Designing a nanobody against a Mov34/MPN/PAD-1 family protein from Bacillota

Target sequence: MSGVYKLDAHLYRQMLKQCEKEAPAEACGLLGGADDLSGTRIFPLENLDACAESYKMDPKAVLSVMKTLDENDMELNAIYHSHPATPSRPSKVDIAQAYMQVVYLILSLAGDEPVLKGFYIDEGEVTEVPVEIVEKAGEADVK

Starting nanobody, numbered sequentially rather than by an antibody scheme: QVQLQESGGGLVQAGGSLRLSCAASGNTRGIFVMGWYRQAPGKEREFVAAIIVTGSANYADSVKGRFTISRDNAKNTVYLQMNSLKPEDTAVYYCASNSSTYWGQGTQVTVSS

In silico complex, binder last:
């Protein structure tokens, strides 16, 4: 799997707002789109762990998200969570829980500015996926 | 495409136990979440339990403490251990994967009083 994960800028702003609001707990959610590398639909989810070092999604909410993606001819293509106090690198727990062949996005709030990075994580091997925040004409400012 | 096969239903007396299985085949690498629904005669289908690939589980309030969902990743199989069964648990039980509404015939669970 190669290429650049492209995330619509208004979705990035929604993700950032969620992650800042939920700090110091980790925030999490799901992203989907028409292909493996285009994030055009976001689904923020509650972190059931409610702590700074891990996240846990409600399976019932995940079922609902997956149904919504399928109904719109979209695929799950990224799973995201935040690191409120650590860099945008997968932790040992993140690696152990990375079962899906999707992009794992990590948004760090540890520094002066947010840092979003993406990764493929396959059988413990971590490969960085470049992430590009994309603006579409008229989309970001319409609402 | 993912195919799901439910098994393990049957007739049991109240207070008894059953273990349901749902085996997934085909392109199972895309399975993020699996779960169980049930439908009793004359009632709407209702959620019972679900489990994410990472092991996180959720249960309907009516079954919490009595039912346990688990998964065997090597076999792509999800189990529903049903203990302390009650007559109101009588239903056809259906397995689901991700957004799939596919179910075969389901597996009948009948709890006699």
């Amino acid at each position: 799997m190669s290429g650049v994960y492209k995330l619509d800028a208004h979705l990035y702003r929604q993700m950032l707002k969620q992650c800042e609001k939920e700090a110091p707990a980790e925030a999490c959610g799901l992203l989907g789109g028409a292909d493996d590398l285009s994030g055009t639909r976001i689904f923020p989810l509650e972190n059931l762990d409610a702590c700074a070092e891990s996240y846990k999604m409600d399976p019932k909410a995940v079922l609902s998200v997956m149904k919504t993606l399928d109904e719109n001819d979209m695929e799950l293509n990224a799973i995201y969570h935040s690191h409120p106090a650590t860099p945008s690198r997968p932790s040992k727990v993140d690696i152990a829980q990375a079962y899906m062949q999707v992009v794992y996005l990590i948004l760090s709030l540890a520094g002066d500015e947010p840092v979003l990075k993406g990764f493929y994580i396959d059988e413990g091997e971590v490969t960085e996926v470049p992430v590009e925040i994309v603006e579409k004409a008229g989309e970001a400012d319409v609402k | 495409q993912v195919q799901l096969q439910e098994s393990g239903g049957g007739l049991v007396q109240a207070g008894g136990s059953l273990r349901l299985s749902c085996a997934a085949s085909g392109n199972t690498r895309g399975i993020f979440v699996m779960g169980w629904y049930r439908q009793a005669p004359g009632k709407e289908r209702e959620f019972v339990a679900a489990i994410i690939v990472t092991g996180s589980a959720n249960y309907a309030d009516s079954v919490k403490g009595r039912f346990t969902i688990s998964r065997d990743n090597a076999k792509n199989t999800v189990y529903l251990q049903m203990n302390s069964l009650k007559p109101e648990d009588t239903a056809v039980y259906y397995c689901a994967s991700n957004s799939s509404t596919y179910w075969g015939q389901g597996t009948q669970v009948t709890v006699s009083s």

All structures here are modeled, so every effect on binding is a prediction, not a measurement.

1. What happens when the binder changes arginine 29 to glutamine, phenylalanine 32 to arginine, isoleucine 51 to methionine and serine 99 to threonine? In CDR1, Arg29 meets target Gln101, and Phe32 sits among target Leu30, Val62, Leu76, Ile79 and Met100. Ile51 in CDR2 grazes target Pro59, while Ser99 in CDR3 contacts target Met66, Lys67 and Asp70. Prediction: The variant scores far below the starting design, which remains the reference, meaning the best design so far. No reliable complex emerges. Placing a charge in the hydrophobic pocket around Phe32 is a plausible cause, though no edit is isolated.

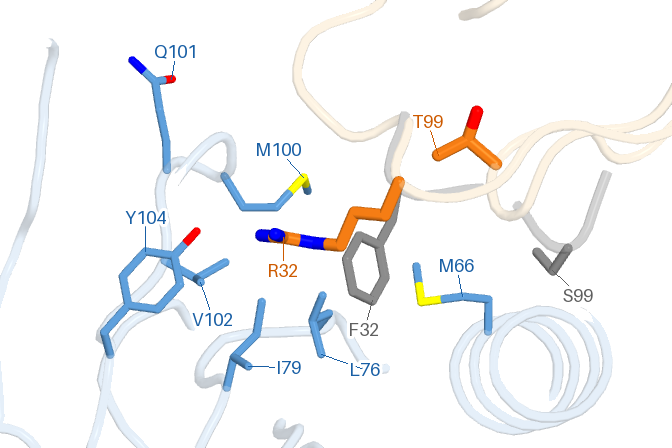
Phenylalanine 32 to arginine and serine 99 to threonine, overlaid on the reference pose near target Met66, Leu76 and Met100, with old side chains gray, new ones orange and target residues blue. Only one of the repeated predictions is pictured each time, with dashes for its possible hydrogen bonds; the discussion ignores those that don't recur across predictions.

2. What does asparagine 58 to glycine do in CDR2? Asn58 hydrogen-bonds to target Asp58 and rests against target Pro59. Prediction: Predicted affinity rises sharply, and this variant becomes the reference. Gly58 loses the hydrogen bond and only brushes Pro59, but binder Phe47 and Ala50 now reach target Leu63. Removing the side chain probably lets the binder settle closer to this target helix.

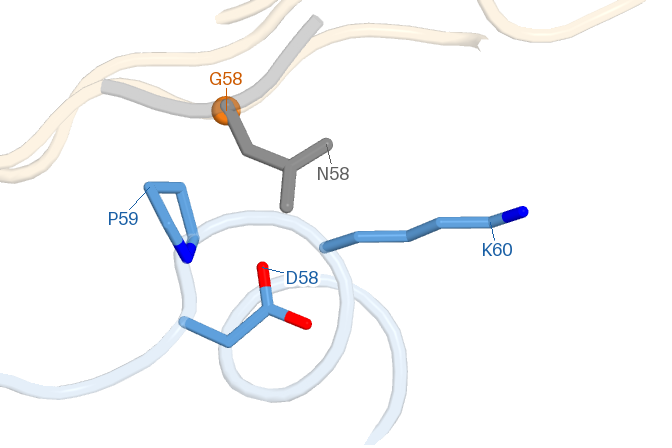
Asparagine 58 to glycine, beside target Asp58, Pro59 and Lys60.

3. How does the binder fare with phenylalanine 32 to valine and threonine 54 to phenylalanine? Phe32 occupies the hydrophobic pocket, and Thr54 in CDR2 lies against target Gln97 and Tyr99. Prediction: The pair is predicted to impair binding greatly. Val32 merely grazes target Met100, Phe54 hardly engages Gln97 or Tyr99, and binder Phe47 and Ala50 lose target Leu63. Valine seems too short for the pocket, although the bulky Phe54 may share the blame.

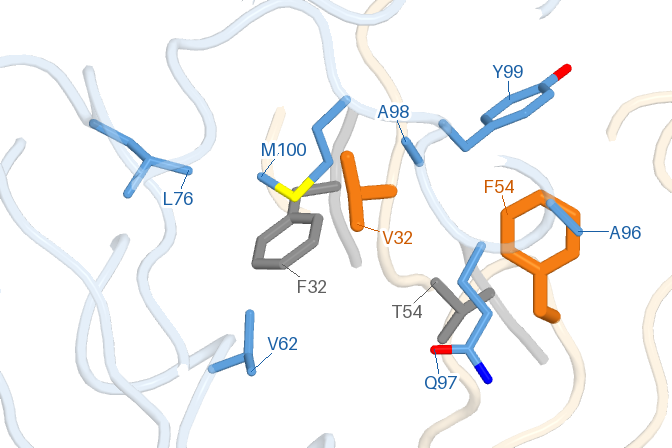
Phenylalanine 32 to valine and threonine 54 to phenylalanine, with target Val62, Gln97, Tyr99 and Met100.

4. What about phenylalanine 32 to leucine with threonine 101 to arginine? Phe32 fills the pocket, whereas Thr101 in CDR3 has no lasting target contact. Prediction: This variant scores below the reference. Leu32 keeps target Leu30, Val62 and Met100 but loses Leu76 and Ile79, and Arg101 forms a salt bridge with target Asp70. Binder Asn73 gains target Tyr99, while binder Val53 loses Met100. Either edit could account for the decline.

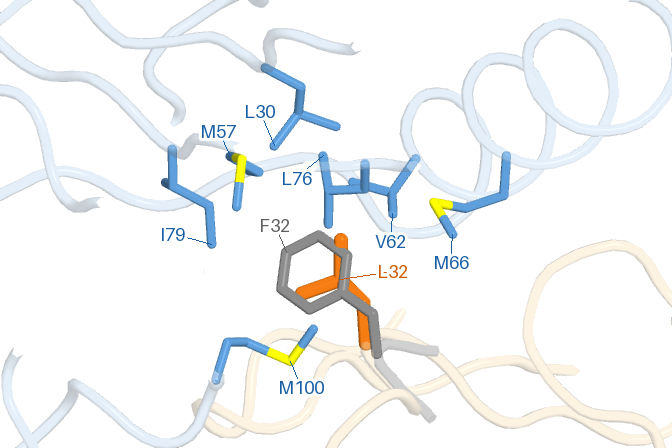
Phenylalanine 32 to leucine, among target Leu30, Val62, Leu76, Ile79 and Met100.

5. What follows from isoleucine 31 to threonine and valine 53 to phenylalanine? Ile31 in CDR1 skims target Met100, and Val53 in CDR2 presses against target Tyr99 and Met100. Prediction: Predicted affinity falls steeply. Thr31 still skims Met100, and Phe53 adds target Ile79. Binder Arg29 gains a hydrogen bond to the backbone of target Tyr99, while binder Thr54 loses that residue. These contacts do not explain so large a fall.

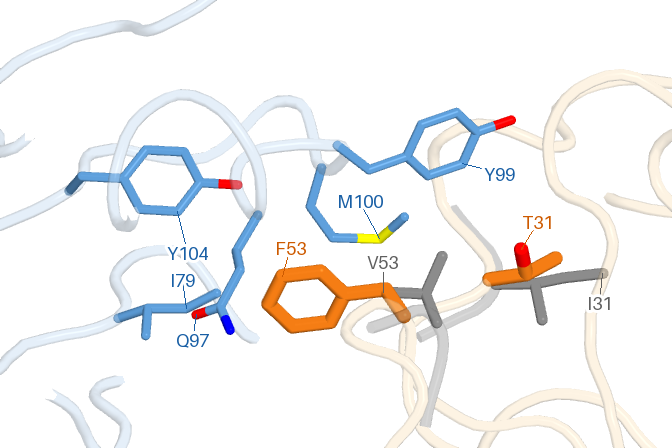
Valine 53 to phenylalanine and isoleucine 31 to threonine, near target Ile79, Tyr99 and Met100.

6. How do phenylalanine 32 to leucine and isoleucine 52 to leucine perform together? Phe32 sits in the pocket, and Ile52 in CDR2 touches target Met57, Pro59 and Val62. Prediction: The variant scores about level with the reference and is not kept. Leu52 retains the same partners, while Leu32 again misses target Leu76 and Ile79. Binder Val33 gains Pro59, but binder Val53 loses target Met100 and binder Ser56 loses its hydrogen bond to Met57. Leucine appears tolerable at both sites, probably because it preserves hydrophobic bulk.

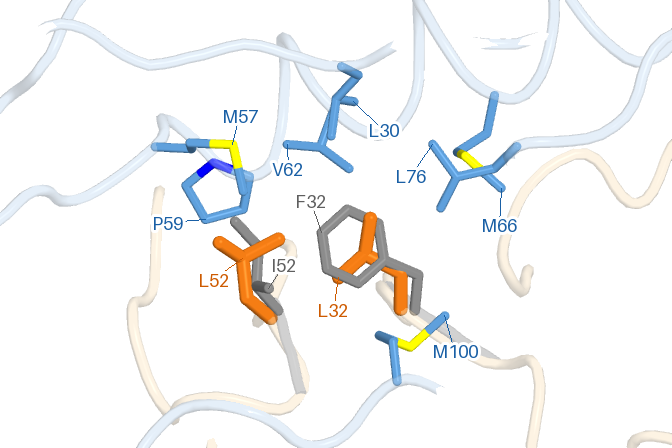
Phenylalanine 32 to leucine and isoleucine 52 to leucine, with target Leu30, Met57, Pro59 and Val62.

7. What comes of arginine 29 to threonine, alanine 50 to arginine, alanine 57 to tyrosine and asparagine 98 to methionine? Arg29 lightly contacts target Met100 and Gln101. In CDR2, Ala50 sits against target Pro59 and Leu63, and Ala57 grazes Pro59. Asn98 in CDR3 meets target Met66. Prediction: Predicted affinity falls far below that of the reference. The binder cannot be placed with confidence, so its contacts are unknown. Arginine may be too large for the space between position 50 and the target helix, but the other edits could also contribute.

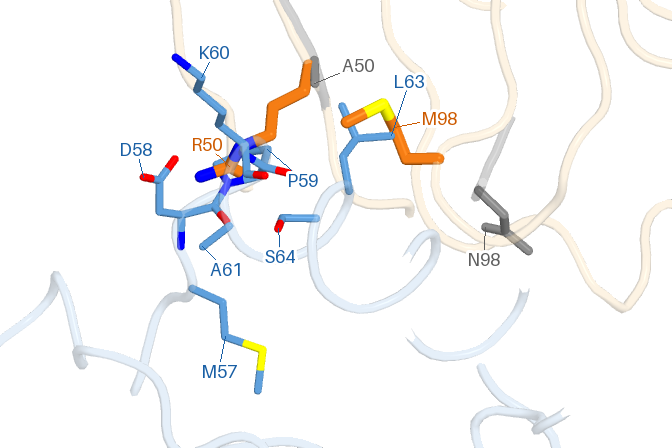
Alanine 50 to arginine and asparagine 98 to methionine, overlaid on the reference pose near target Pro59, Lys60 and Leu63.

8. What does threonine 101 to arginine do alone? Binder Thr101 has no stable partner on the target. Prediction: The edit is predicted to impair binding. Arg101 lies against target Asp70 and forms a salt bridge with it, so the contacts do not explain the loss. Perhaps the bridge fails to repay the cost of desolvating and ordering a long charged side chain. This edit may also account for the decline in variant 4.

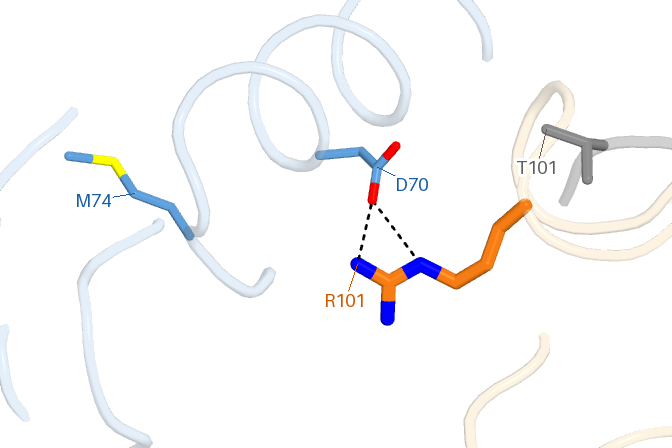
Threonine 101 to arginine near target Asp70 and Met74, with the earlier binder overlaid on the new pose.

9. What is the effect of isoleucine 31 to methionine with threonine 54 to asparagine? Ile31 just reaches target Met100, and Thr54 contacts target Gln97 and Tyr99. Prediction: The pair scores below the reference. Met31 finds no consistent partner, Asn54 keeps only Tyr99, and binder Ser56 loses its hydrogen bond to target Met57. The more polar asparagine may fit this surface less well, though its effect is not isolated.

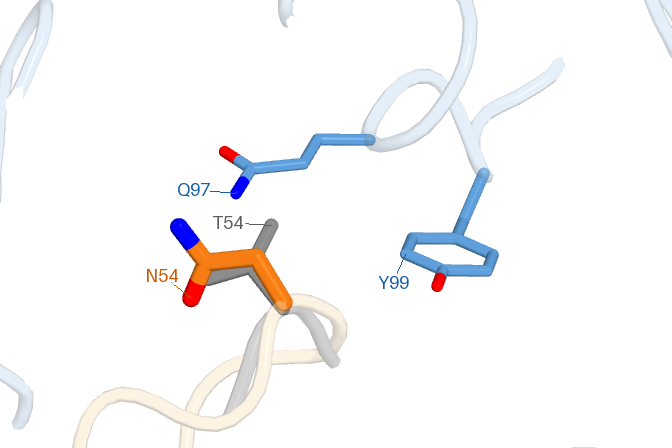
Threonine 54 to asparagine, beside target Gln97 and Tyr99.

10. How does the binder respond to valine 33 to isoleucine and serine 56 to threonine? Val33 in CDR1 touches target Val62 and Leu63. Ser56 in CDR2 meets target Lys56 and hydrogen-bonds to the backbone of target Met57. Prediction: Predicted affinity rises, and both edits join Gly58 in the reference. Each new side chain keeps the earlier packing and adds target Pro59, although the hydrogen bond disappears. The extra methyl groups probably fill space around the proline.

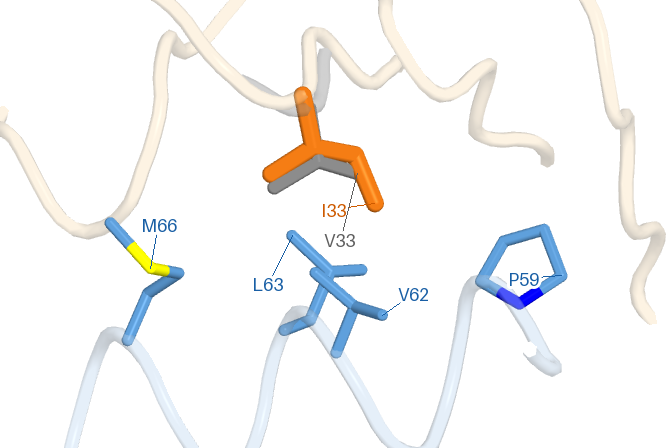
Valine 33 to isoleucine, with target Pro59, Val62, Leu63 and Met66.

11. What happens with glycine 30 to arginine and serine 100 to glutamate? Gly30 in CDR1 brushes target Met100, and Ser100 in CDR3 makes no persistent contact. Prediction: Predicted affinity is essentially unchanged, and the reference stays. Arg30 forms salt bridges with target Asp36 and Glu75 and hydrogen-bonds to the backbone of target Gln101. Binder Arg29 also bonds to that backbone, Phe32 gains target Met57, and Glu100 grazes target Lys67. Why these additions bring no gain is unclear, though Glu100 might offset a benefit from Arg30.

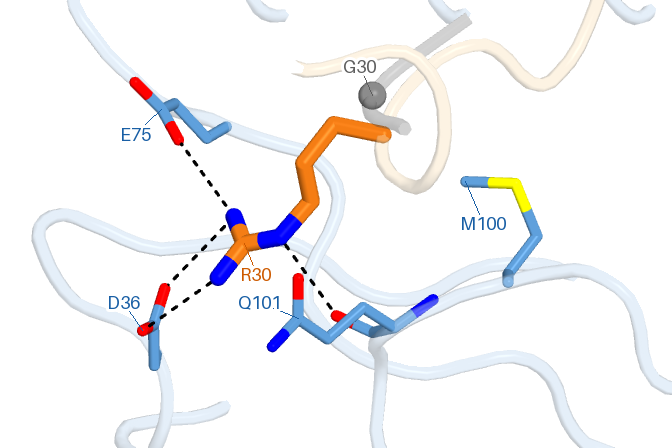
Glycine 30 to arginine, near target Asp36, Glu75, Met100 and Gln101.

12. What about phenylalanine 32 to glutamine, isoleucine 52 to serine, threonine 54 to alanine and serine 99 to glycine? Phe32 fills the pocket, Ile52 covers target Met57, Pro59 and Val62, and Thr54 meets target Gln97 and Tyr99. Ser99 touches target Met66, Lys67 and Asp70. Prediction: These edits are predicted to impair binding severely. Modeling gives no dependable arrangement of the two proteins. Losing hydrophobic side chains at positions 32 and 52 is a likely reason, but the effects cannot be separated.

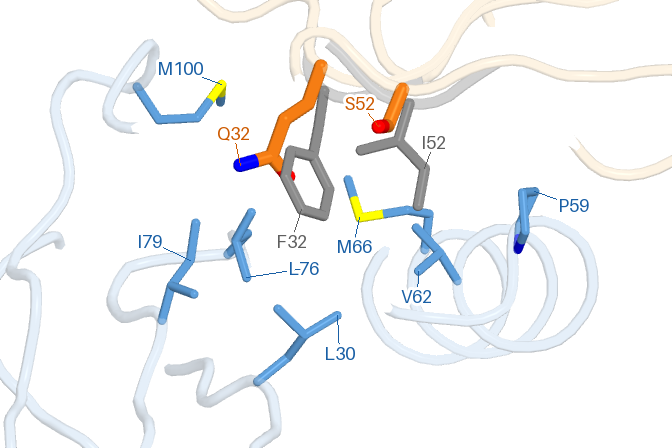
Phenylalanine 32 to glutamine and isoleucine 52 to serine, overlaid on the reference pose among target Leu30, Pro59, Val62 and Met100.

13. What does threonine 101 to arginine do now that the binder carries Ile33 and Thr56? Thr101 still lacks a regular target partner. Prediction: The variant scores about the same as the reference and is not adopted. Arg101 again pairs with target Asp70. The contrast with variant 8 suggests that the edit's effect depends on the surrounding design, and that this bridge alone offers no advantage.

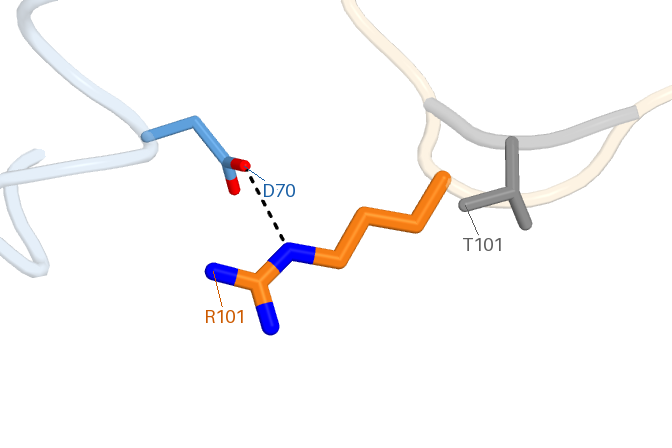
Threonine 101 to arginine, beside target Asp70.

14. What results from glycine 30 to arginine, phenylalanine 32 to leucine, serine 99 to glycine and threonine 101 to arginine? Gly30 skims target Met100, Phe32 occupies the pocket, and Thr101 is unengaged. Ser99 hydrogen-bonds to the backbone of target Met66 and also touches target Lys67 and Asp70. Prediction: The combination is predicted to improve binding and becomes the reference. Arg30 bridges to target Asp36 and hydrogen-bonds to the backbones of target Leu76 and Gln101, and binder Arg29 gains a backbone bond with Gln101. Leu32 contacts target Leu30, Val62, Leu76 and Met100. Gly99 only grazes the helix, while Arg101 forms salt bridges with both target Asp70 and Glu75. Removing the serine side chain may help the arginines settle against these acidic residues, but no single edit can be credited.

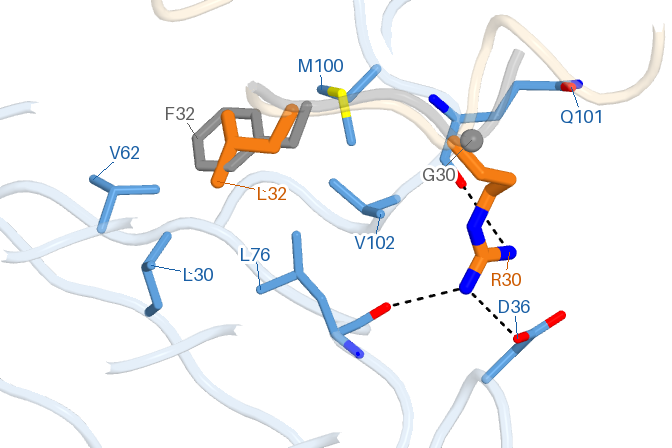
Phenylalanine 32 to leucine and glycine 30 to arginine, with target Leu30, Asp36, Leu76 and Gln101.

15. How does arginine 101 to lysine compare? Binder Arg101 rests against target Asp70 and pairs with both Asp70 and Glu75. Prediction: Predicted affinity holds about steady, so the reference keeps arginine. Lys101 makes the same contacts, suggesting that either long, positively charged side chain serves here.

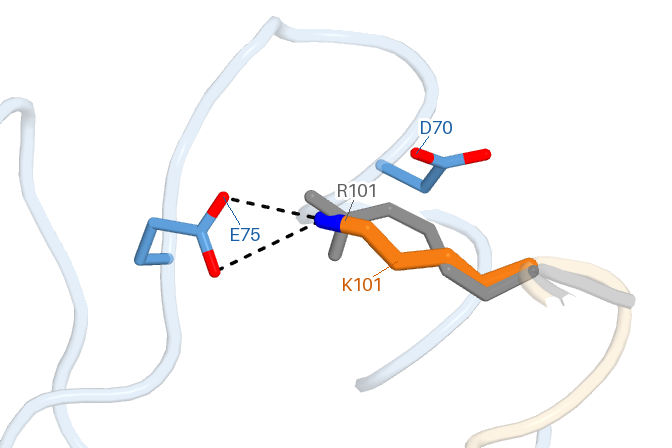
Arginine 101 to lysine, beside target Asp70 and Glu75.

The best design overall is variant 14, with predicted affinity far above the start and a confidently modeled interface. It carries Arg30, Leu32, Ile33, Thr56, Gly58, Gly99 and Arg101.

Final sequence: QVQLQESGGGLVQAGGSLRLSCAASGNTRRILIMGWYRQAPGKEREFVAAIIVTGTAGYADSVKGRFTISRDNAKNTVYLQMNSLKPEDTAVYYCASNGSRYWGQGTQVTVSS

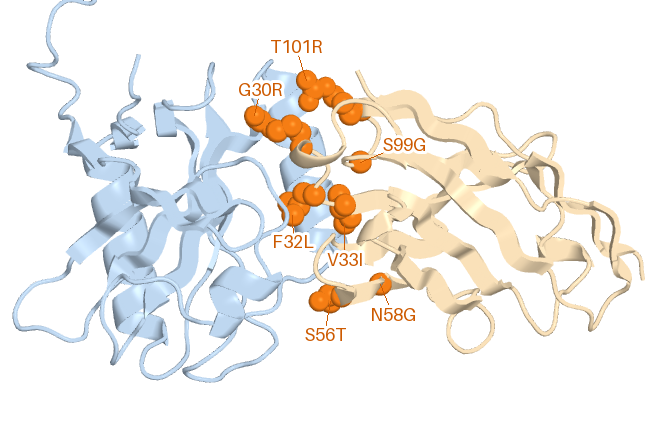
The whole final complex, with the target pale blue, the binder pale orange and side chains that differ from the start as orange spheres.

What does this target want from a binder? The predictions favor a hydrophobic center: phenylalanine or leucine at binder position 32 for the pocket lined by target Leu30, Val62, Leu76 and Met100, and aliphatic side chains at 33 and 52 around target Pro59 and Val62. Glycine at 58 gives the clearest single gain, apparently by bringing binder Phe47 and Ala50 against target Leu63. The best design also keeps the modestly sized Val53 and Thr54 against target Tyr99 and places Thr56 against target Pro59.

Around that center, the predictions favor arginine at 30 and arginine or lysine at 101, facing target Asp36, Asp70 and Glu75, though a gain appears only in combination with Leu32 and Gly99. They disfavor variants with small, polar or charged residues at 32, serine at 52, or bulky residues at 50, 53 or 54, although each of these warnings comes from edits made together. An added salt bridge alone does not assure higher predicted affinity, and a hydrogen bond can be worth trading for closer packing.